Designing an antibody Fv against Fe2+ transport system protein A

The target, Fe2+ transport system protein A from Bacillota: MKDKYISLNNLPIGKKARVKLLTSEGTTRRRMLDLGLISDTVIEALQKSPSGDPVAYYIRGAVIALRSEEAAKILVEAL

The starting Fv: VH: QVQLVQSGAEVKKPGASVKVSCKASGYTFTHHGMHWVRQAPGQGLEWMGYIRLHKGKTKYAQNFQDRVTMTRDTSISTAYMELSRLRSDDTAVYYCARDDPPQGDPGMDYWGQGTTVTVSS VL: DIVMSQSPSSLSASVGDRVTITCKSSQSVYDDTYEKNWLAWYQQKPGKSPKLLIYWASNLQSGVPDRFSGSGSGTDFTLTISSLQPEDFATYYCQQDYDDDTFGQGTKLEIK

The predicted pose of the binder on its target:
């Protein structure tokens, strides 16, 4: 397996990953950190919406919907 | 506007070392990794290794493991590849190439212009 | 190391032809975790740096003409140019990123 990060939007439904890096900036970055997307936080991809976007993720005890463009700014390492 | 600008051509004698630089601009340097790839005259591409720029973690191709060192200086957005104990079959063009972790994609989306290293007696 | 074998080593074709280049890996580059193949294709013109064409085996890189397409899974992959243009004269490389990146040996495409 490659020792590289991928963006969260590429994580298949039902898989878990660890947060490694946020590439968002400004207020978006601060919001993501406030949601608990800090280094090594475990995220699980739960379910796509009927249209396929956004996707629901389990993050630190909460279910958060993220659009693909938002999830793309969260680099993860799959578990 | 993404640019990778490499240091100039080098001529070295066998047994010497070479250190090639790759200065990045137009993006957030530490959000990506950097690969080093070489190409001997008339030959194909050969992967040498990569460095994950935010933490400096490296992975080297097996046949370069004992001779290559990849580093970076985040304050000037520059990656380095040093190859030691040079021999004539190290004559090649050396490229830096950006890994694109924000897209999570395999592939090297931007390449430096190449640095020619000639090893001769 | 995963060995990448390209076929053919070289070919000549006419403008407008459909061209296929194959790439075979010595072991699967399919990643169950991401449900994707760690496979990319590059174009390199003489004296120039390589240019990324295709990632994830079949995804077209931004700015690449749609006459280029990629297909395959596991160990067998194909790059297709649907209608060859004069500017497509180049050497083409596949590359796996599953375990220690390796490149195919290249396929030189010459236009008749």
């Amino acid at each position: 397996m490659k020792d590289k990060y991928i963006s969260l939007n590429n994580l298949p439904i039902g898989k878990k990953a660890r947060v490694k890096l946020l590439t968002s900036e400004g207020t978006t970055r601060r919001r993501m950190l406030d949601l608990g997307l800090i280094s090594d936080t475990v995220i699980e991809a739960l379910q796509k919406s009927p249209s396929g976007d956004p996707v629901a993720y389990y993050i630190r005890g909460a279910v958060i919907a993220l659009r693909s463009e938002e999830a793309a700014k969260i680099l993860v390492e799959a578990l | 506007q993404v640019q990778l600008v490499q240091s100039g051509a080098e001529v070295k004698k066998p047994g010497a070392s070479v250190k090639v630089s790759c200065k990045a601009s137009g993006y957030t340097f530490t959000h990506h990794g950097m690969h080093w790839v070489r190409q001997a005259p008339g030959q194909g591409l050969e992967w040498m290794g990569y460095i994950r720029l935010h933490k400096g973690k490296t992975k080297y191709a097996q046949n370069f493991q004992d001779r290559v060192t990849m580093t970076r200086d985040t304050s000037i957005s520059t990656a380095y590849m040093e190859l030691s104990r040079l021999r004539s079959d190290d004559t090649a063009v050396y490229y830096c190439a950006r890994d694109d972790p924000p897209q999570g994609d395999p592939g090297m989306d931007y390449w430096g212009q190449g640095t020619t290293v000639t090893v001769s007696s | 190391d995963i060995v990448m074998s390209q076929s053919p080593s070289s070919l000549s074709a006419s403008v407008g032809d459909r061209v296929t280049i194959t790439c075979k890996s010595s072991q699967s580059v399919y990643d169950d975790t991401y449900e994707k193949n760690w496979l990319a294709w590059y174009q390199q013109k003489p004296g120039k740096s390589p240019k990324l064409l295709i990632y994830w085996a079949s995804n077209l890189q931004s700015g690449v003409p749609d006459r280029f397409s990629g297909s395959g899974s596991g160990t067998d992959f194909t790059l297709t140019i649907s209608s060859l243009q004069p500017e497509d004269f180049a050497t083409y490389y596949c590359q796996q990123d599953y375990d220690d990146d390796t490149f195919g040996q290249g396929t030189k495409l010459e236009i008749k």

The site comprises the target's M1 to S7, helical N10 with neighbouring L11 and P12, strand and loop residues between K15 and E25, and others between A72 and L79. Numbering is sequential along each chain, and antibody residues are marked VH or VL. Structures and outcomes alike are computed, with no experiment to confirm them. The starting Fv, our first lead, has no reliable placement on the target.

The VH H31->S, VL D32->W mutant is expected to bind less avidly than the current lead and is dropped. Neither design docks convincingly, so contacts cannot explain the difference.

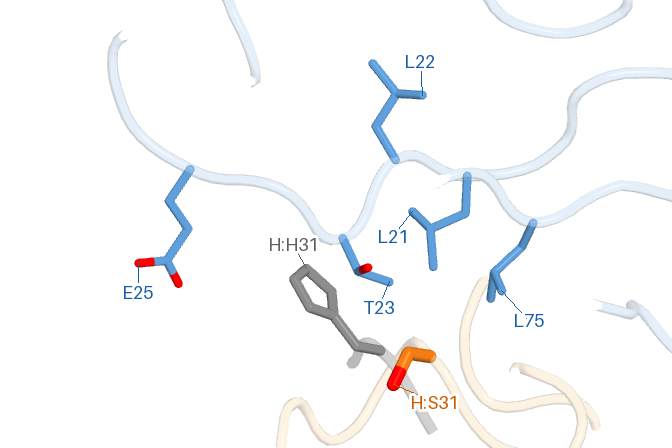
VH H31->S near target L21, T23 and E25, with the old side chain gray, the new one orange and target residues blue. In every panel, a dashed line is a polar contact in that particular model; the description keeps to bonds found in a majority of the models.

For VH P102->H, predicted binding is about as strong as the current lead's. The histidine, in CDR-H3, finds no consistent partner on the target, and the proline stays.

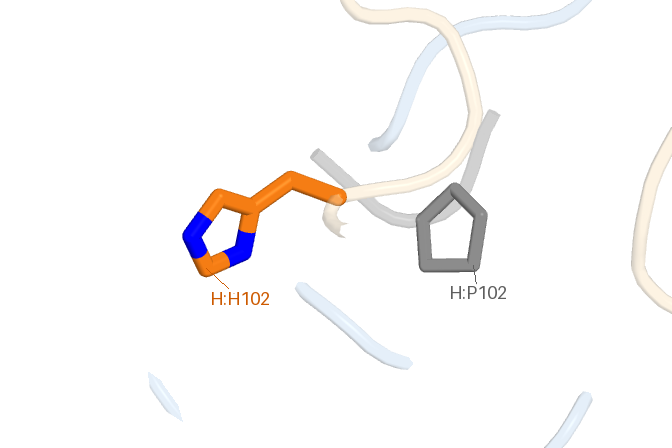
VH P102->H, with the old binder laid onto the new pose and no target residue near enough to draw.

The VL Y34->P, VL Y98->N mutant is predicted to bind worse and is set aside. CDR-L1 and CDR-L3 each lose an aromatic ring, but without a settled pose the cause is unclear.

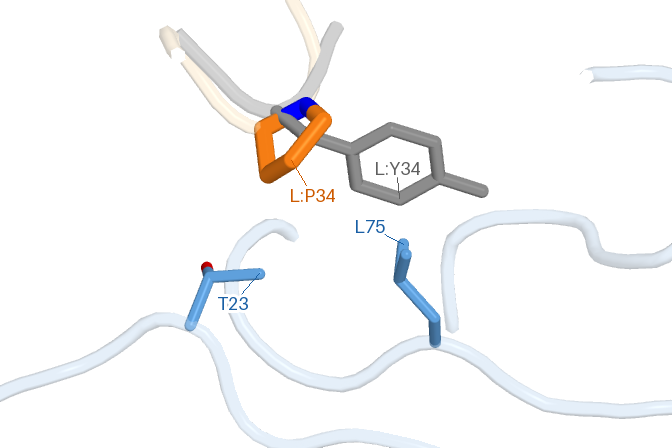
VL Y34->P near target T23 and L75, with the old binder laid onto the new pose.

The VH G104->A, VL W56->K mutant is expected to bind more avidly and becomes the current lead. A defined pose appears, with VH A104 resting against target N10 and VL K56, in CDR-L2, grazing the same residue. Alanine adds a methyl group and restricts the backbone, which may steady CDR-H3, though neither replacement is tested alone.

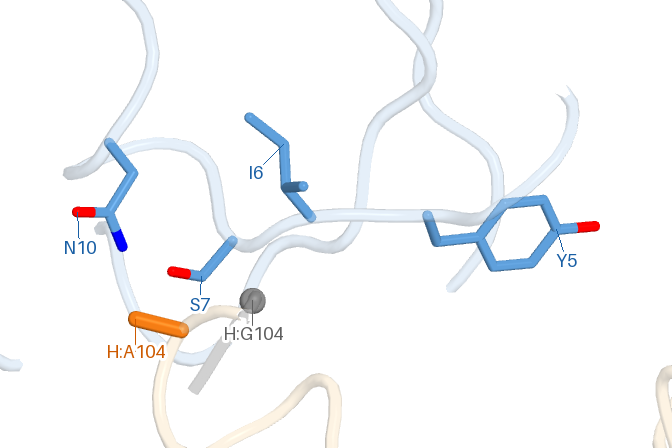
VH G104->A beside target Y5, I6, S7 and N10.

With VL T33->E and VL Y34->W, modelled binding is stronger, and both are carried forward. VL position 33 lies against target A78 before and after. VL Y34 touches target I6 and A78 and hydrogen-bonds to the A78 backbone; tryptophan gives up that bond but spreads across target I6, N10, L11, V76 and A78. The larger ring plausibly suits this mostly nonpolar patch, although the gain belongs to the pair. Elsewhere, VH R52 meets target K4, VL W38 meets target M1, and VL K56 hydrogen-bonds to target N10.

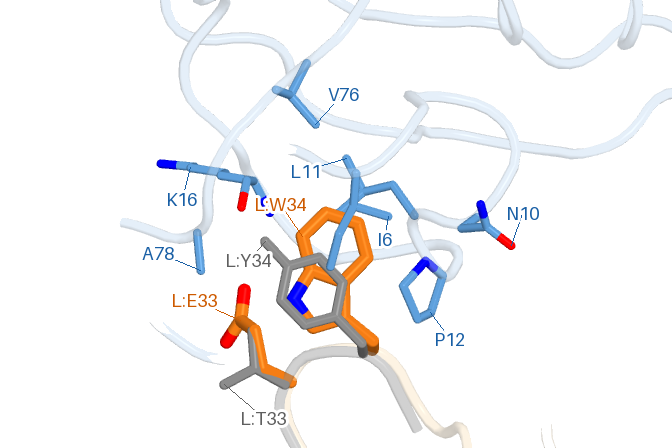
VL Y34->W and VL T33->E among target I6, N10, L11, V76 and A78.

The VH H31->Y, VL K56->R mutant is predicted to bind far worse and is discarded. In the current lead, VH H31 of CDR-H1 sits against target T23, while VL K56 bonds to target N10. The mutant has no dependable pose, perhaps because one of the bulkier side chains fits poorly.

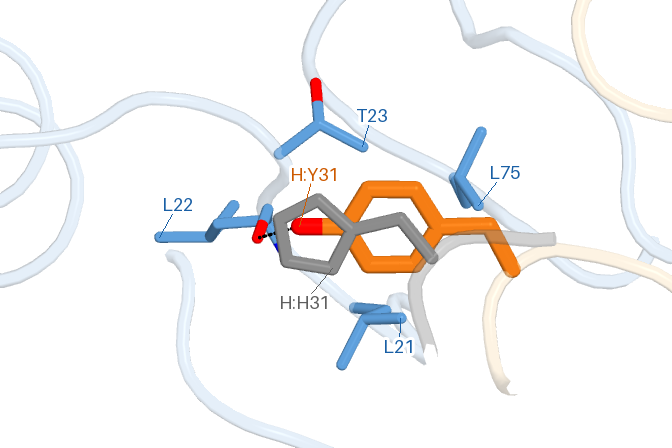
VH H31->Y near target L21, L22, T23 and L75.

The VH H31->Q, VL W38->F mutant is expected to bind far less avidly, so the current lead stands. The replacements remove the ring against target T23 and shrink the one covering target M1 and I6. Either loss of packing could explain why the Fv no longer settles in place.

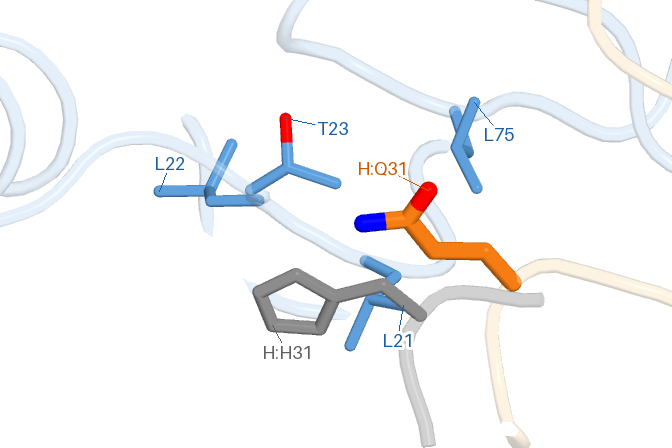
VH H31->Q near target L21, L22, T23 and L75.

For VH Y50->Q with VL W34->F, computed binding is much weaker, and neither is kept. VH Y50, in CDR-H2, lies along target D3 and K4 and hydrogen-bonds to the D3 backbone, while VL W34 covers the nonpolar patch. Aromatic contacts on both chains change at once, and the placement becomes uncertain.

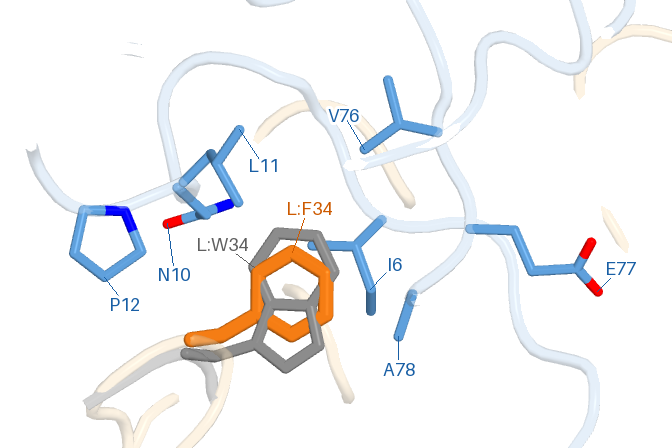
VL W34->F among target I6, N10, L11, V76 and A78.

The VH H31->D, VL W34->F mutant is predicted to bind far worse and is dropped. It has no trustworthy pose. A carboxylate may be costly to bury against target T23, and phenylalanine offers the nonpolar patch less surface than tryptophan.

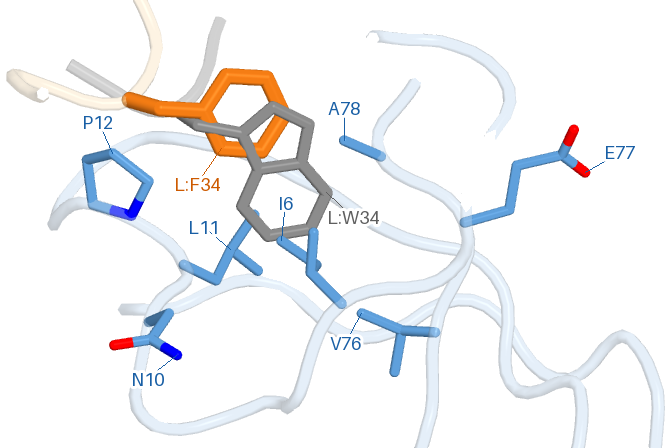
VL W34->F facing target I6, L11, P12 and A78.

The VH H31->F, VL D32->W mutant is expected to bind much less avidly and is not retained. VL D32 only brushes target K15, so tryptophan adds bulk at the rim, while phenylalanine removes histidine's polar nitrogens beside target T23. No clear pose survives to show which matters.

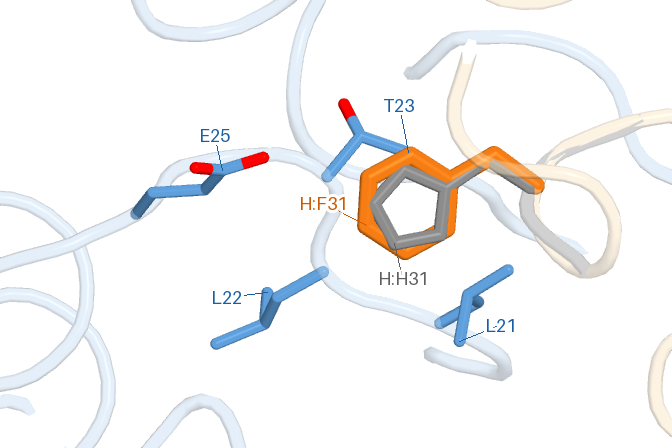
VH H31->F near target L21, L22, T23 and E25.

For VL E33->H, predicted binding is stronger, and this mutant becomes the current lead. Histidine keeps the contact with target A78 and adds a hydrogen bond to the target K16 backbone, a likely source of the gain. This single replacement also shifts the other chain: VH H54 bonds to target Y5 and VH P101 packs against it, while VH Y50 loses its bond to target D3.

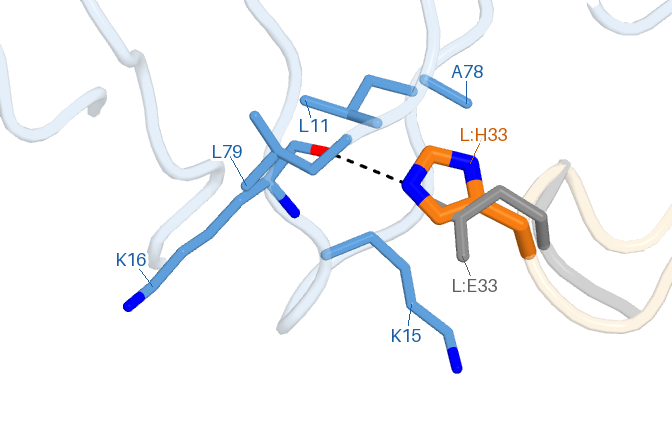
VL E33->H beside target L11, K15, K16 and A78.

The VH P101->E, VL W34->F mutant binds far worse in the prediction and is set aside. VH P101 nestles against target Y5 and L75 and shares a backbone hydrogen bond with target S7. A flexible, charged glutamate probably suits that spot poorly, but the smaller ring at VL position 34 could also account for the loss of a defined pose.

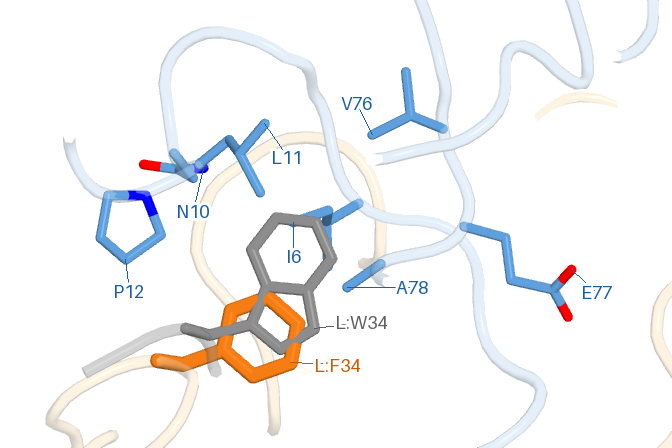
VL W34->F beside target I6, N10, L11 and V76.

The VH H54->D, VL W34->L mutant is expected to bind far less avidly, leaving the current lead unchanged. VH H54 bonds to target Y5 and leans on target L21, an unfavorable neighbour for a charge. Leucine probably cannot span the patch that VL W34 covers. Both explanations are tentative, since the mutant cannot be placed reliably.

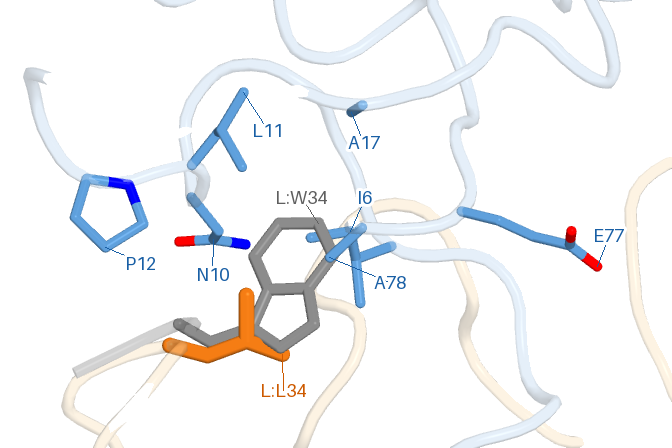
VL W34->L among target I6, N10, L11, P12 and A78.

With VH H31->T and VL D99->W, modelled binding is much weaker, and both are discarded. Threonine replaces the ring against target T23, and a large indole replaces a CDR-L3 aspartate that just skims target M1. Lost packing or crowding is possible, but the pose is too uncertain to tell.

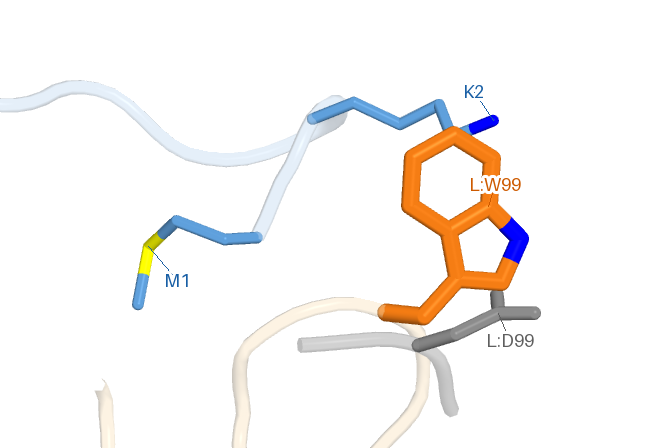
VL D99->W near target M1 and K2, with the mutant laid onto the earlier design's pose.

The VH R52->W mutant is predicted to bind about as well as the current lead, which keeps its arginine. VH R52 touches target D3 and Y5, bonds to the D3 backbone and forms a salt bridge with target E77. Tryptophan instead lies against target Y5, L21 and L75, while VH H54 loses its bond to Y5 and VH P101 its packing there. Nonpolar contact appears roughly to repay the lost polar interactions.

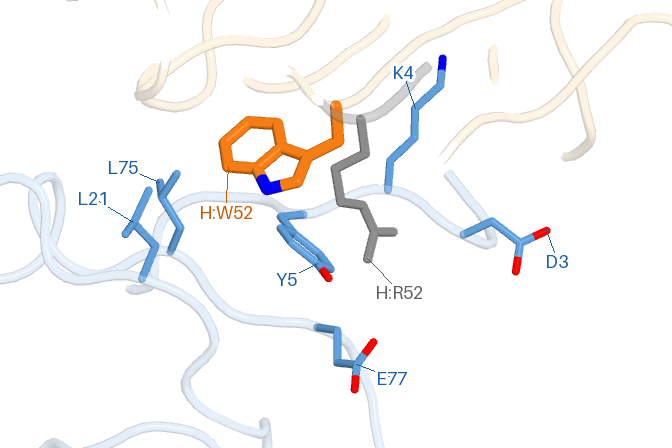
VH R52->W among target D3, Y5, L21, L75 and E77.

The VL H33->Y, VL W34->L mutant is expected to bind less avidly and is dropped. Tyrosine preserves the bond to the target K16 backbone and extends its packing to target K15 and L79. Leucine, however, reaches only target I6 and A78, giving up N10, L11 and V76. That lost coverage may outweigh anything the tyrosine adds.

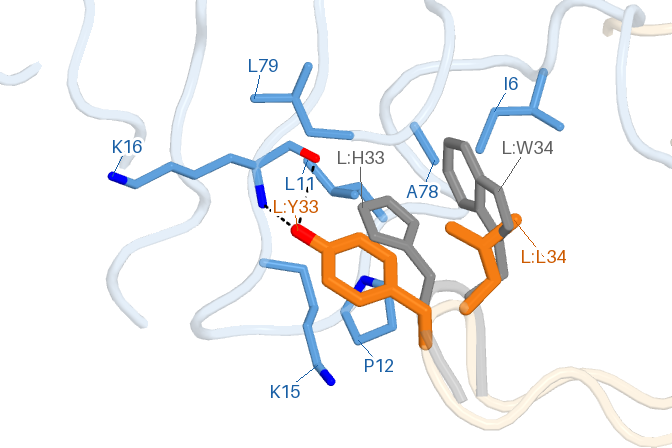
VL W34->L and VL H33->Y near target I6, K15, K16, A78 and L79.

For VH D105->N with VL K56->W, computed binding is stronger, and the mutant becomes the current lead. VL position 56 regains its original tryptophan, which packs against target N10 where lysine makes a hydrogen bond. VH D105 grazes target I6 and N10, whereas the neutral asparagine has no persistent contact. Among other shifts, target K4 changes its salt-bridge partner from VL D101 to VH D99, and VL H33 reaches target L11. The two replacements cannot be separated, but the result suggests that the lysine is dispensable here.

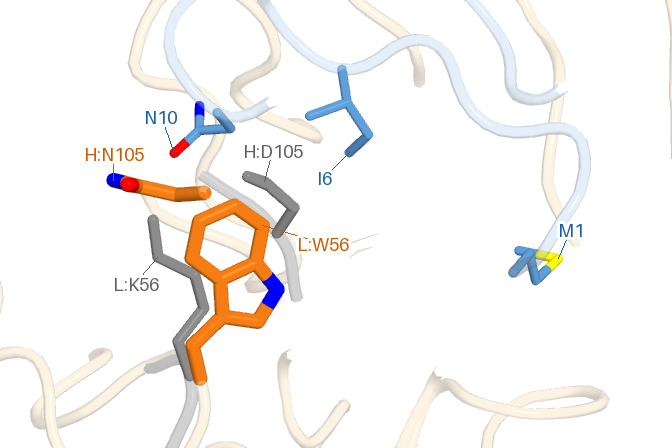
VL K56->W and VH D105->N near target M1, I6 and N10.

The VL H33->F, VL W34->F mutant is predicted to bind far worse and is not kept. VL F33 touches target M1, L11, K15 and A78, but its ring cannot hydrogen-bond to the K16 backbone. VL F34 meets only target I6 and P12, and VL E35 and VL W38 lose their contacts with target P12 and I6, respectively. Aromatic character alone seems insufficient in this loop.

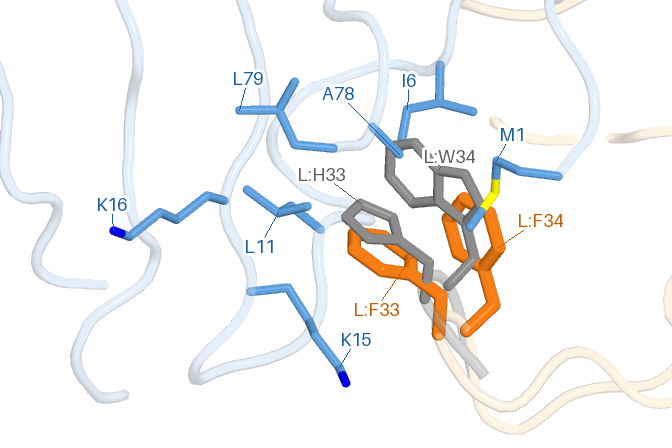
VL H33->F and VL W34->F among target M1, I6, L11, K15, K16 and A78.

The best design overall carries VH G104->A, VH D105->N, VL T33->H and VL Y34->W relative to the start. It is predicted to bind far better than the starting Fv, with moderate confidence in the modelled interface.

Its sequence: VH: QVQLVQSGAEVKKPGASVKVSCKASGYTFTHHGMHWVRQAPGQGLEWMGYIRLHKGKTKYAQNFQDRVTMTRDTSISTAYMELSRLRSDDTAVYYCARDDPPQANPGMDYWGQGTTVTVSS VL: DIVMSQSPSSLSASVGDRVTITCKSSQSVYDDHWEKNWLAWYQQKPGKSPKLLIYWASNLQSGVPDRFSGSGSGTDFTLTISSLQPEDFATYYCQQDYDDDTFGQGTKLEIK

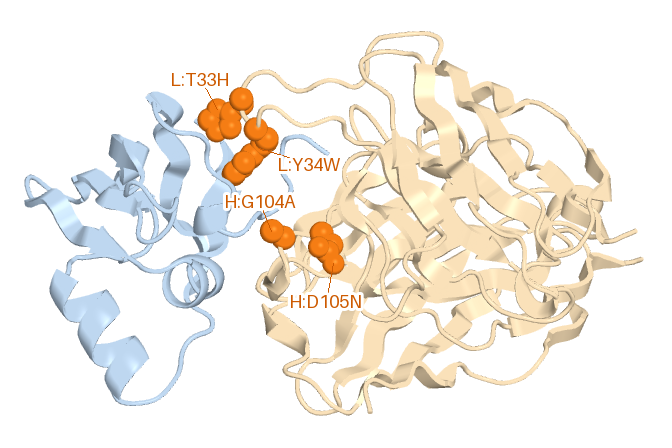
The whole final complex, with the target pale blue, the binder pale orange and side chains that differ from the start as orange spheres.

Against this target, the predictions favor a broad tryptophan at VL position 34, covering target I6, N10, L11, V76 and A78. Beside it they favor a ring that can also hydrogen-bond to the target K16 backbone, as VL H33 does. VL W38 adds packing on target I6, while the small VH A104 and the large VL W56 both meet target N10.

Nearby, target K4 is matched by acidic VH D99 and VL D97 and by the ring of VH Y50. VH P101 lies against target Y5 and L75, VH H54 against target L21, and VH H31 against target T23. VH position 52 accepts either arginine or tryptophan beside target Y5.

The predictions argue against shrinking VL W34 to phenylalanine or leucine, and against replacing VH H31. They also suggest caution over acids at VH positions 54 and 101, and tryptophan at VL rim positions 32 and 99. All of these warnings come from paired replacements, so the recurring losses at VL position 34 and VH position 31 deserve the most weight.